Student: The target is a bacterial ACP dehydratase, and the binder is a nanobody, each numbered sequentially along its chain rather than by an antibody scheme.

Target: MSGLQDSTKSNSAGASLPLPARLLVPHRPPMLIIHQLLERNEDAALAEAIVPTEGIFLDSQAGLLPEYFIELMAQSIAAINGFDARKENRPPLIGYLVGIDNFSWIDRARPGETLQVSLKKTFEFQAVTIMEGRVIGPNGLVACGELKVWEEKE

Starting nanobody: QVQLVESGGGLVQAGGSLRLSCAASGRTDSLNAMGWFRQAPGKEREFVAAINLFGGFTYYADSVKGRFTISRDNAKNTVYLQMNSLKPEDTAVYYCAASLTLLGGRDAGRYRYWGQGTQVTVSS

In silico complex, binder last:
């Protein structure tokens, strides 16, 4: 298939949600831990994930590690970047997670449970964006934090 | 620990409009979604609309999409349902509901808190 002449097959149709995360982020199993992007508006987004039953985020003694939730929120932000780029018919911005503040792990997340990751932009100045993230499980809020990201602007 | 108080129900002619309000009080900081369900006599309670309180995403039953609008005022912990182009089929008791989660948001079983309901009657 010629990529030059076939751009119309995947462009504006790919702007509809939900979309699988593998279409939006470069991460792949076992590092890909979000399933799909469900919703996106001007300053907020909603992604979906399933708590892993094995792998690097599960410790034999401690169970699920707090780094899981940080990575979950970070990959959800990456999915936002991928979706916005897709919608605007441009390459994704290069971005880095440069910090997290006020991280809290509030409730249990059990392997195999479905989680929703809610993201809302609370600050933007030049290349820096702060996103408030909330991880929500079947019984309510599981984890939250403020993620600071740096993104190259066009 | 959360109380929901509906208002705005009543009698209206077909084609008319009505605005329902639902005020939440108590420990509202734990809520992630609010919504509306309705129940006509002899029928099961059905989903009408819901809103994600954090991101503001809205969801509608197909039967009301384009006619009803759910919105919120976070400063007042209040959710509204603007109902336009009302039909006799919209006649029901309308219940406000609130949830600790948005998972299964169309499913009444996912909502922990419920109001007492307000009657909406649409005459032909």
């Amino acid at each position: 298939m010629s990529g030059l002449q076939d751009s119309t097959k995947s462009n504006s149709a790919g702007a509809s949600l939900p979309l699988p995360a593998r279409l939006l982020v470069p991460h792949r199993p076992p590092m890909l831990i979000i399933h799909q992007l469900l919703e996106r508006n001007e300053d907020a987004a909603l992604a979906e994930a399933i708590v892993p039953t094995e792998g690097i985020f599960l410790d034999s003694q401690a169970g699920l590690l707090p780094e899981y939730f940080i990575e979950l929120m970070a990959q959800s932000i990456a999915a936002i970047n991928g979706f916005d780029a897709r919608k605007e018919n441009r390459p994704p911005l290069i971005g880095y997670l440069v910090g997290i503040d006020n991280f809290s792990w509030i409730d249990r997340a059990r392997p195999g449970e479905t989680l929703q990751v809610s993201l809302k932009k609370t600050f933007e100045f030049q290349a820096v964006t702060i996103m408030e993230g909330r991880v929500i499980g079947p019984n309510g809020l599981v984890a939250c934090g403020e993620l600071k990201v740096w993104e190259e602007k066009e | 620990q959360v109380q929901l108080v509906e208002s705005g129900g009543g009698l209206v002619q077909a084609g008319g409009s009505l605005r329902l309000s639902c005020a939440a009080s108590g420990r509202t900081d734990s809520l992630n979604a609010m919504g509306w369900f309705r129940q006509a006599p002899g029928k099961e309670r059905e989903f009408v609309a819901a809103i994600n309180l954090f991101g503001g995403f809205t969801y509608y039953a197909d039967s009301v999409k384009g006619r009803f609008t759910i919105s919120r005022d976070n400063a007042k912990n209040t959710v509204y349902l603007q109902m336009n182009s009302l039909k006799p089929e919209d006649t029901a008791v309308y219940y406000c509901a609130a949830s600790l989660t948005l998972l299964g948001g169309r499913d009444a079983g996912r909502y922990r808190y419920w109001g007492q309901g307000t009657q909406v009657t649409v005459s032909s």

What does the site look like?

Tutor: It spans strands carrying the target's E39 to L46, T114 to K120 and E132 to I136, plus the loop from G137 to L141. All three of the nanobody's CDR loops reach it. The structures and outcomes here come from a structure prediction model, and no binding has been measured.

Student: What does N32Y in CDR1 do?

Tutor: It is expected to enhance affinity. Asparagine hydrogen-bonds to the target's R134 and rests against I136. Tyrosine keeps the I136 contact and bonds to the target's S118 instead, perhaps helped by its longer reach and broader nonpolar face. This candidate becomes the best design so far.

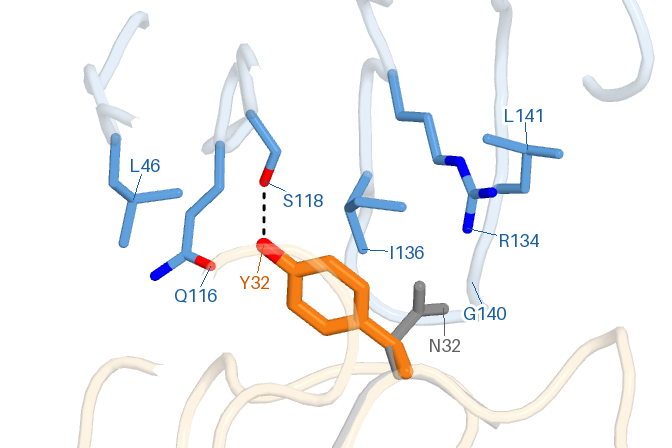
N32Y near the target's S118, R134 and I136, with the old side chain gray, the new one orange and target residues blue. The close-ups each come from a single predicted structure, whose polar contacts are dashed; a bond that most other predictions lack is treated as absent in the text.

Student: And adding L102S in CDR3?

Tutor: That ranks far lower and is dropped. Leucine only grazes the target's Q116, while serine hydrogen-bonds to it, so the contacts alone don't explain the fall.

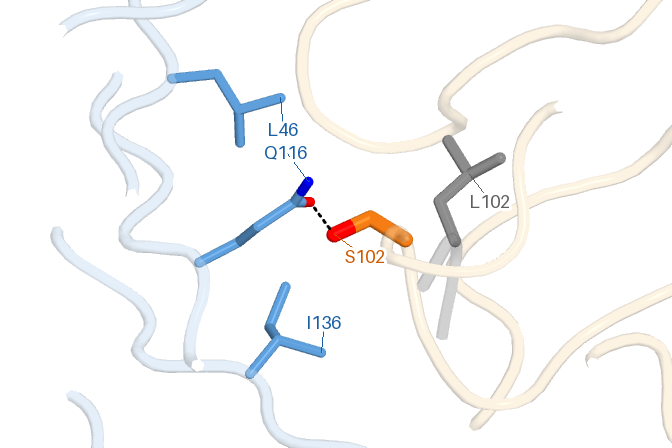
L102S with the target's L46, Q116 and I136.

Student: How does G55A in CDR2 fare?

Tutor: It is predicted to boost binding and is kept alongside N32Y. Glycine's backbone hydrogen bond to the target's N41 gives way to light contact with N41 and A44, and the binder's F57 now also reaches the target's L46. Alanine is less flexible and may settle the loop in a better position.

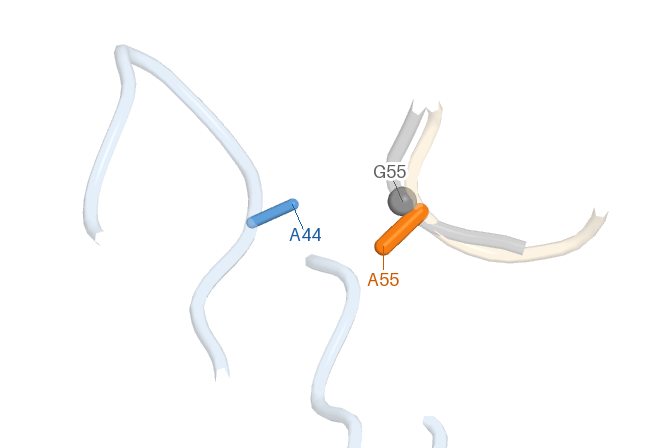
G55A beside the target's A44.

Student: What about L102S with A55 in place?

Tutor: This candidate is much less likely to bind, by the model, so leucine stays. Either side chain merely brushes the target's Q116. With serine, the binder's Y32 loses its packing against the target's S118, and the binder's L103 leaves G137 and P138, suggesting a disturbance to neighboring contacts.

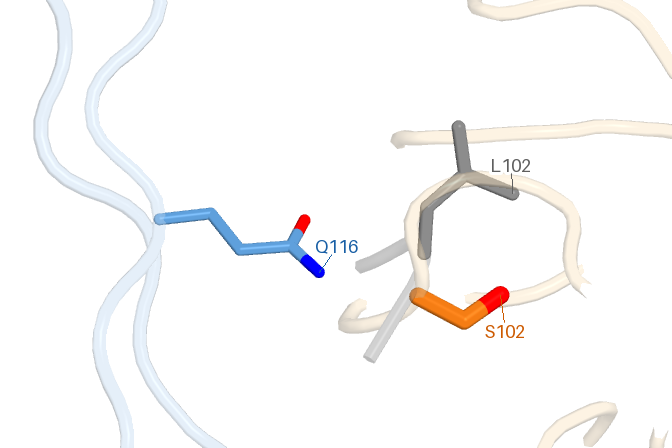
L102S beside the target's Q116.

Student: What happens with F57Y in CDR2?

Tutor: It is expected to reduce affinity sharply and is discarded. Phenylalanine lies across the target's E39, R40, N41, A44, A45 and L46. With tyrosine, the model cannot place the binder reliably, leaving no new contacts to interpret. The added hydroxyl may be hard to accommodate.

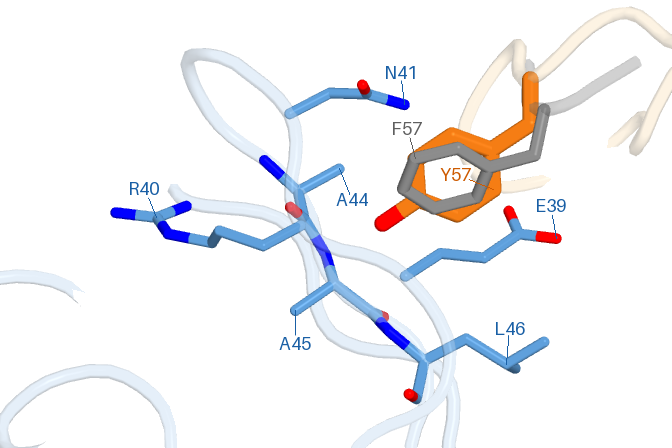
F57Y with the target's E39, R40, N41, A44, A45 and L46.

Student: And F57L?

Tutor: It also ranks far below the best design so far, again without a trustworthy binding arrangement. Leucine is nonpolar but smaller and branched, so that target patch probably favors the flat shape of phenylalanine, which remains.

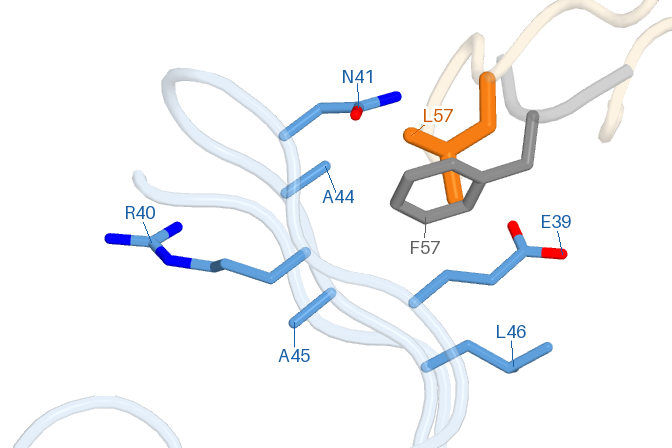
F57L with the target's E39, R40, N41, A44, A45 and L46.

Student: What does L103E in CDR3 do?

Tutor: It is predicted to diminish binding greatly and is set aside. Leucine nestles against the target's T114, Q116, G137 and P138, whereas glutamate leaves the binder's placement uncertain. None of those residues offers a positive charge, so burying a carboxylate there would probably be costly.

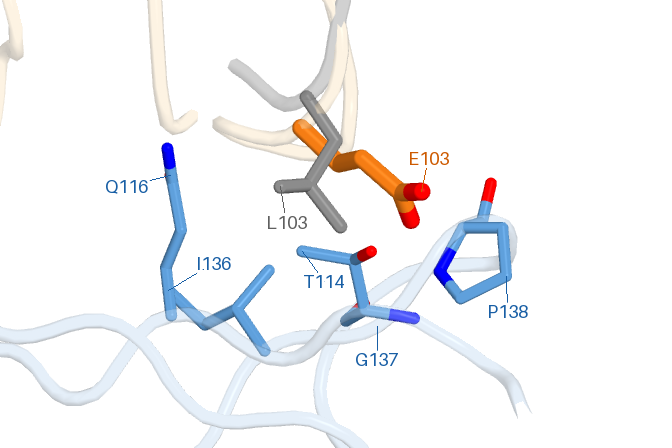
L103E with the target's T114, Q116, G137 and P138.

Student: How about G105I, also in CDR3?

Tutor: It ranks higher and joins N32Y and G55A. Neither glycine nor isoleucine touches the target consistently. However, the binder's Y32 leaves the target's S118, hydrogen-bonds to R134, and packs against R134 and L141. The effect seems indirect, perhaps because a bulky, branched residue restricts the shape of CDR3.

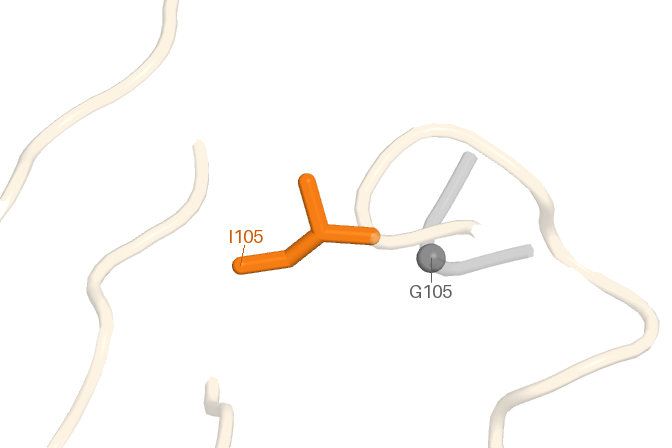
G105I, with no target residue close enough to be drawn.

Student: What does L102S do with I105 present?

Tutor: Here it is expected to enhance affinity, and it is carried forward. Leucine now leans on the target's I136. Serine trades that for a hydrogen bond to Q116, while the binder's N52 loses its bond to the target's S118. The Q116 bond also appears in the first, poorly ranked L102S candidate, so it cannot be the whole explanation. Only G105I separates this candidate from the second one, suggesting that serine's value depends on the surrounding loop.

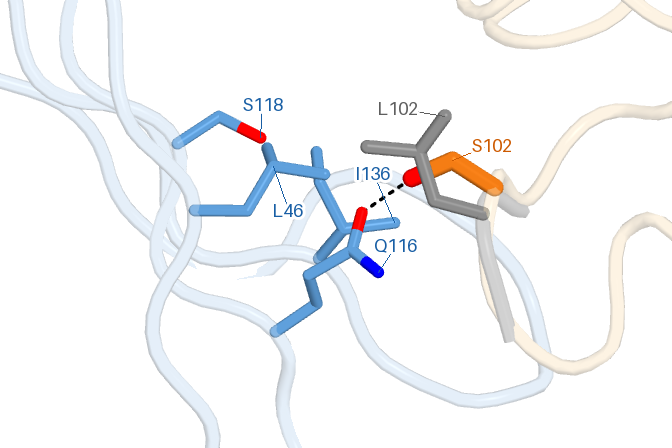
L102S with the target's L46, Q116, S118 and I136.

Student: And F57Y on this background?

Tutor: By the model, it is far less likely to bind, so F57 stays. Tyrosine keeps most of phenylalanine's packing and adds hydrogen bonds to the target's backbone at R40, N41 and A44. But it loses A45, and the binder's Y59 stops packing against the target's E39. The new bonds may not repay the cost of shifting the ring and taking its hydroxyl out of water.

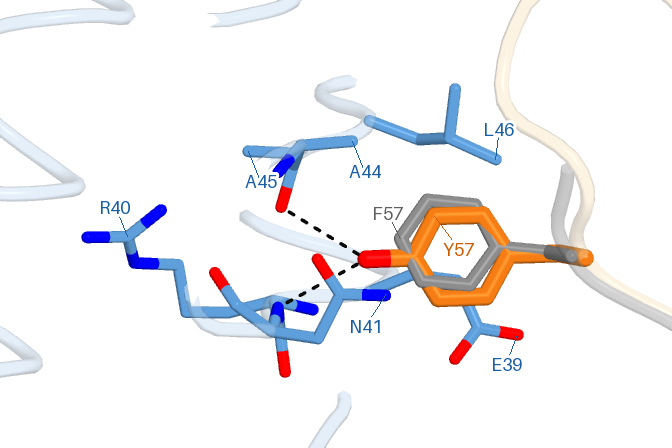
F57Y with the target's E39, R40, N41, A44, A45 and L46.

Student: What comes of L103G?

Tutor: A large drop in affinity is expected, and leucine is retained. Glycine gives up the packing against the target's T114, Q116, G137 and P138. The binder's Y32 moves from the target's R134 and L141 to Q116, and the binder's R72 comes near the target's K120, pairing positive charges. Together with L103E, this suggests that leucine's nonpolar bulk anchors the loop.

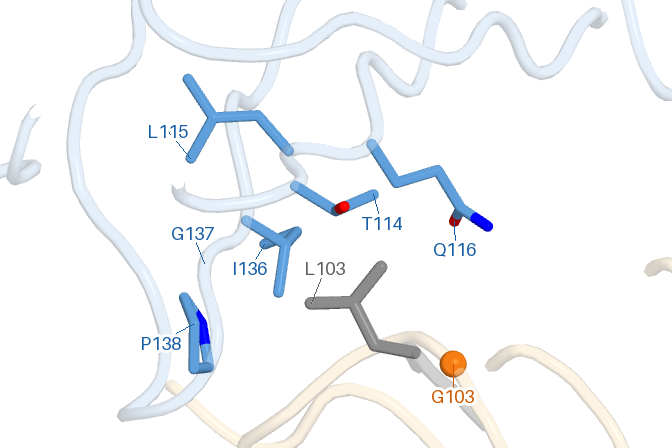
L103G with the target's T114, Q116, G137 and P138.

Student: What about R110I in CDR3?

Tutor: It ranks about the same and is not adopted. Arginine just skims the target's P138, and isoleucine makes no lasting contact, so the position seems peripheral.

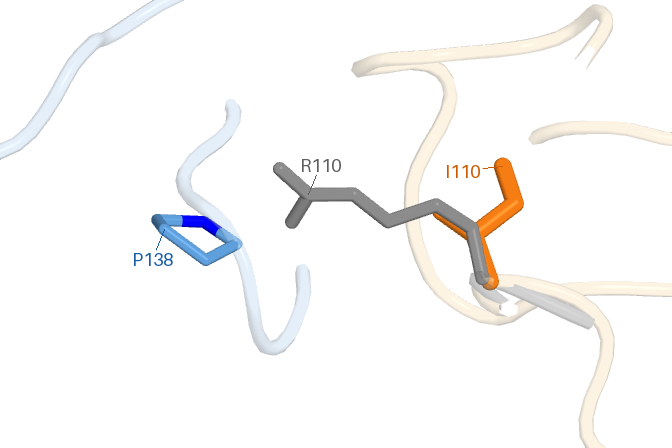
R110I near the target's P138.

Student: How does F54L in CDR2 compare?

Tutor: It is predicted to diminish binding, so F54 remains. Phenylalanine covers the target's S118, K120, E132 and R134, and its backbone hydrogen-bonds to K120. Leucine keeps only S118 and R134, and the binder's Y32 loses its hold on R134. A broad ring probably spans the carbon stretches of these long, charged side chains better.

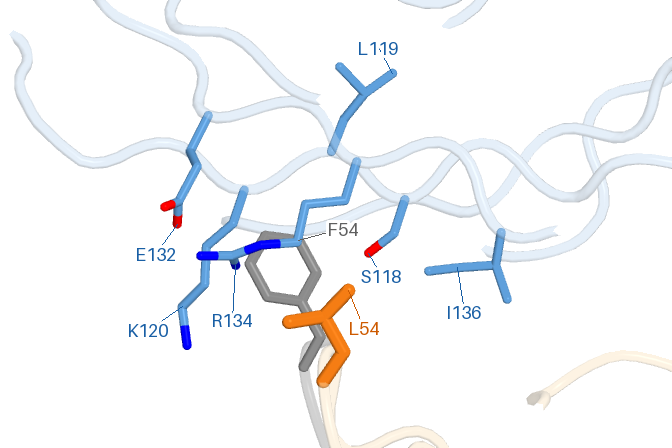
F54L with the target's S118, K120, E132 and R134.

Student: And S30T in CDR1?

Tutor: Predicted binding is essentially unchanged, and serine stays. Neither residue engages the target steadily, so the extra methyl group probably has little to act on.

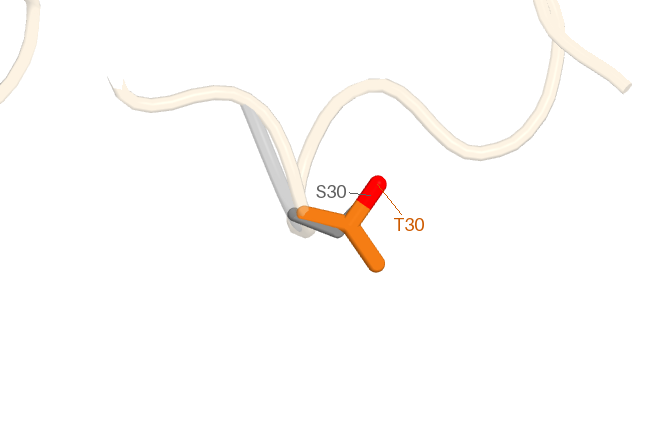
S30T, with no target residue near enough to be shown.

Student: What does S102Y do?

Tutor: It ranks much lower and is not kept. In place of serine's hydrogen bond to the target's Q116, tyrosine packs against L46, Q116, S118 and I136, and bonds to S118 and the backbone of S118 and R134. The binder's L103 also gains the target's I136. These richer contacts don't explain the loss, though fitting so large a ring might strain the loop.

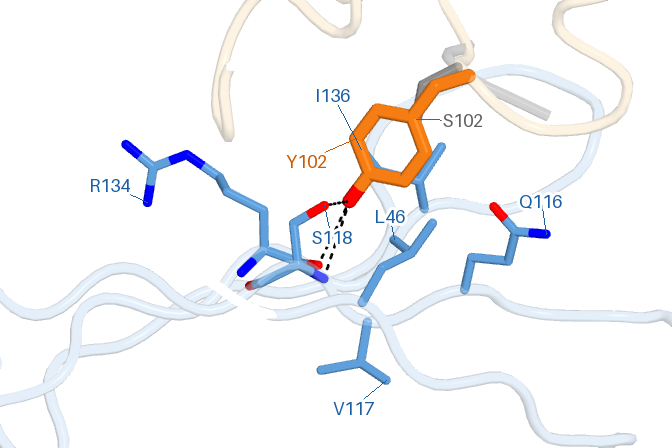
S102Y with the target's L46, Q116, S118, R134 and I136.

Student: Which design comes out best overall?

Tutor: The one with N32Y+G55A+L102S+G105I. It ranks far higher than the start, and its interface is predicted with confidence.

Final nanobody: QVQLVESGGGLVQAGGSLRLSCAASGRTDSLYAMGWFRQAPGKEREFVAAINLFAGFTYYADSVKGRFTISRDNAKNTVYLQMNSLKPEDTAVYYCAASLTSLGIRDAGRYRYWGQGTQVTVSS

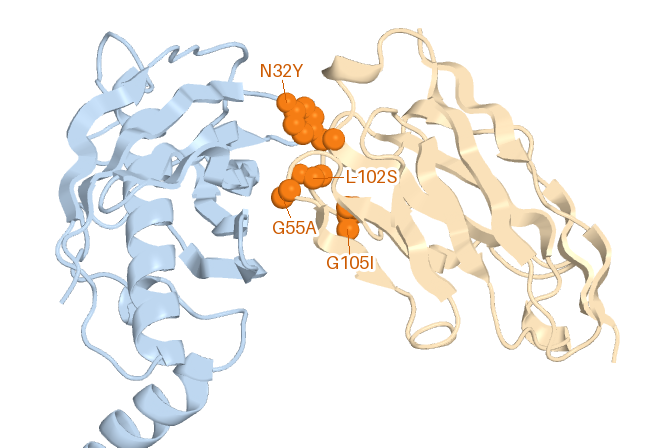
The whole final complex, with the target pale blue, the binder pale orange and the side chains that differ from the start as orange spheres.

Student: So what does this target want from a binder?

Tutor: The predictions favor phenylalanine at binder position 57, over the target's E39 to L46 patch, and at 54, across the target's S118, K120, E132 and R134. They favor leucine at 103 against the target's T114, Q116, G137 and P138, and tyrosine at 32 against its R134, I136 and L141. The binder's Y59 and T101 add hydrogen bonds to the target's E39 and G137 backbone, respectively, though no substitution tests them.

Around this core, the model prefers alanine at binder position 55 and isoleucine at 105 to glycine, and favors a small, polar serine at 102 only once I105 is present. The substitutions at 30 and 110 make little difference. The predictions argue against leucine at 54 or 57, tyrosine at 57 or 102, and glutamate or glycine at 103. Extra hydrogen bonds alone are a poor guide to predicted affinity here, and a snug fit for the nonpolar anchors appears to matter more.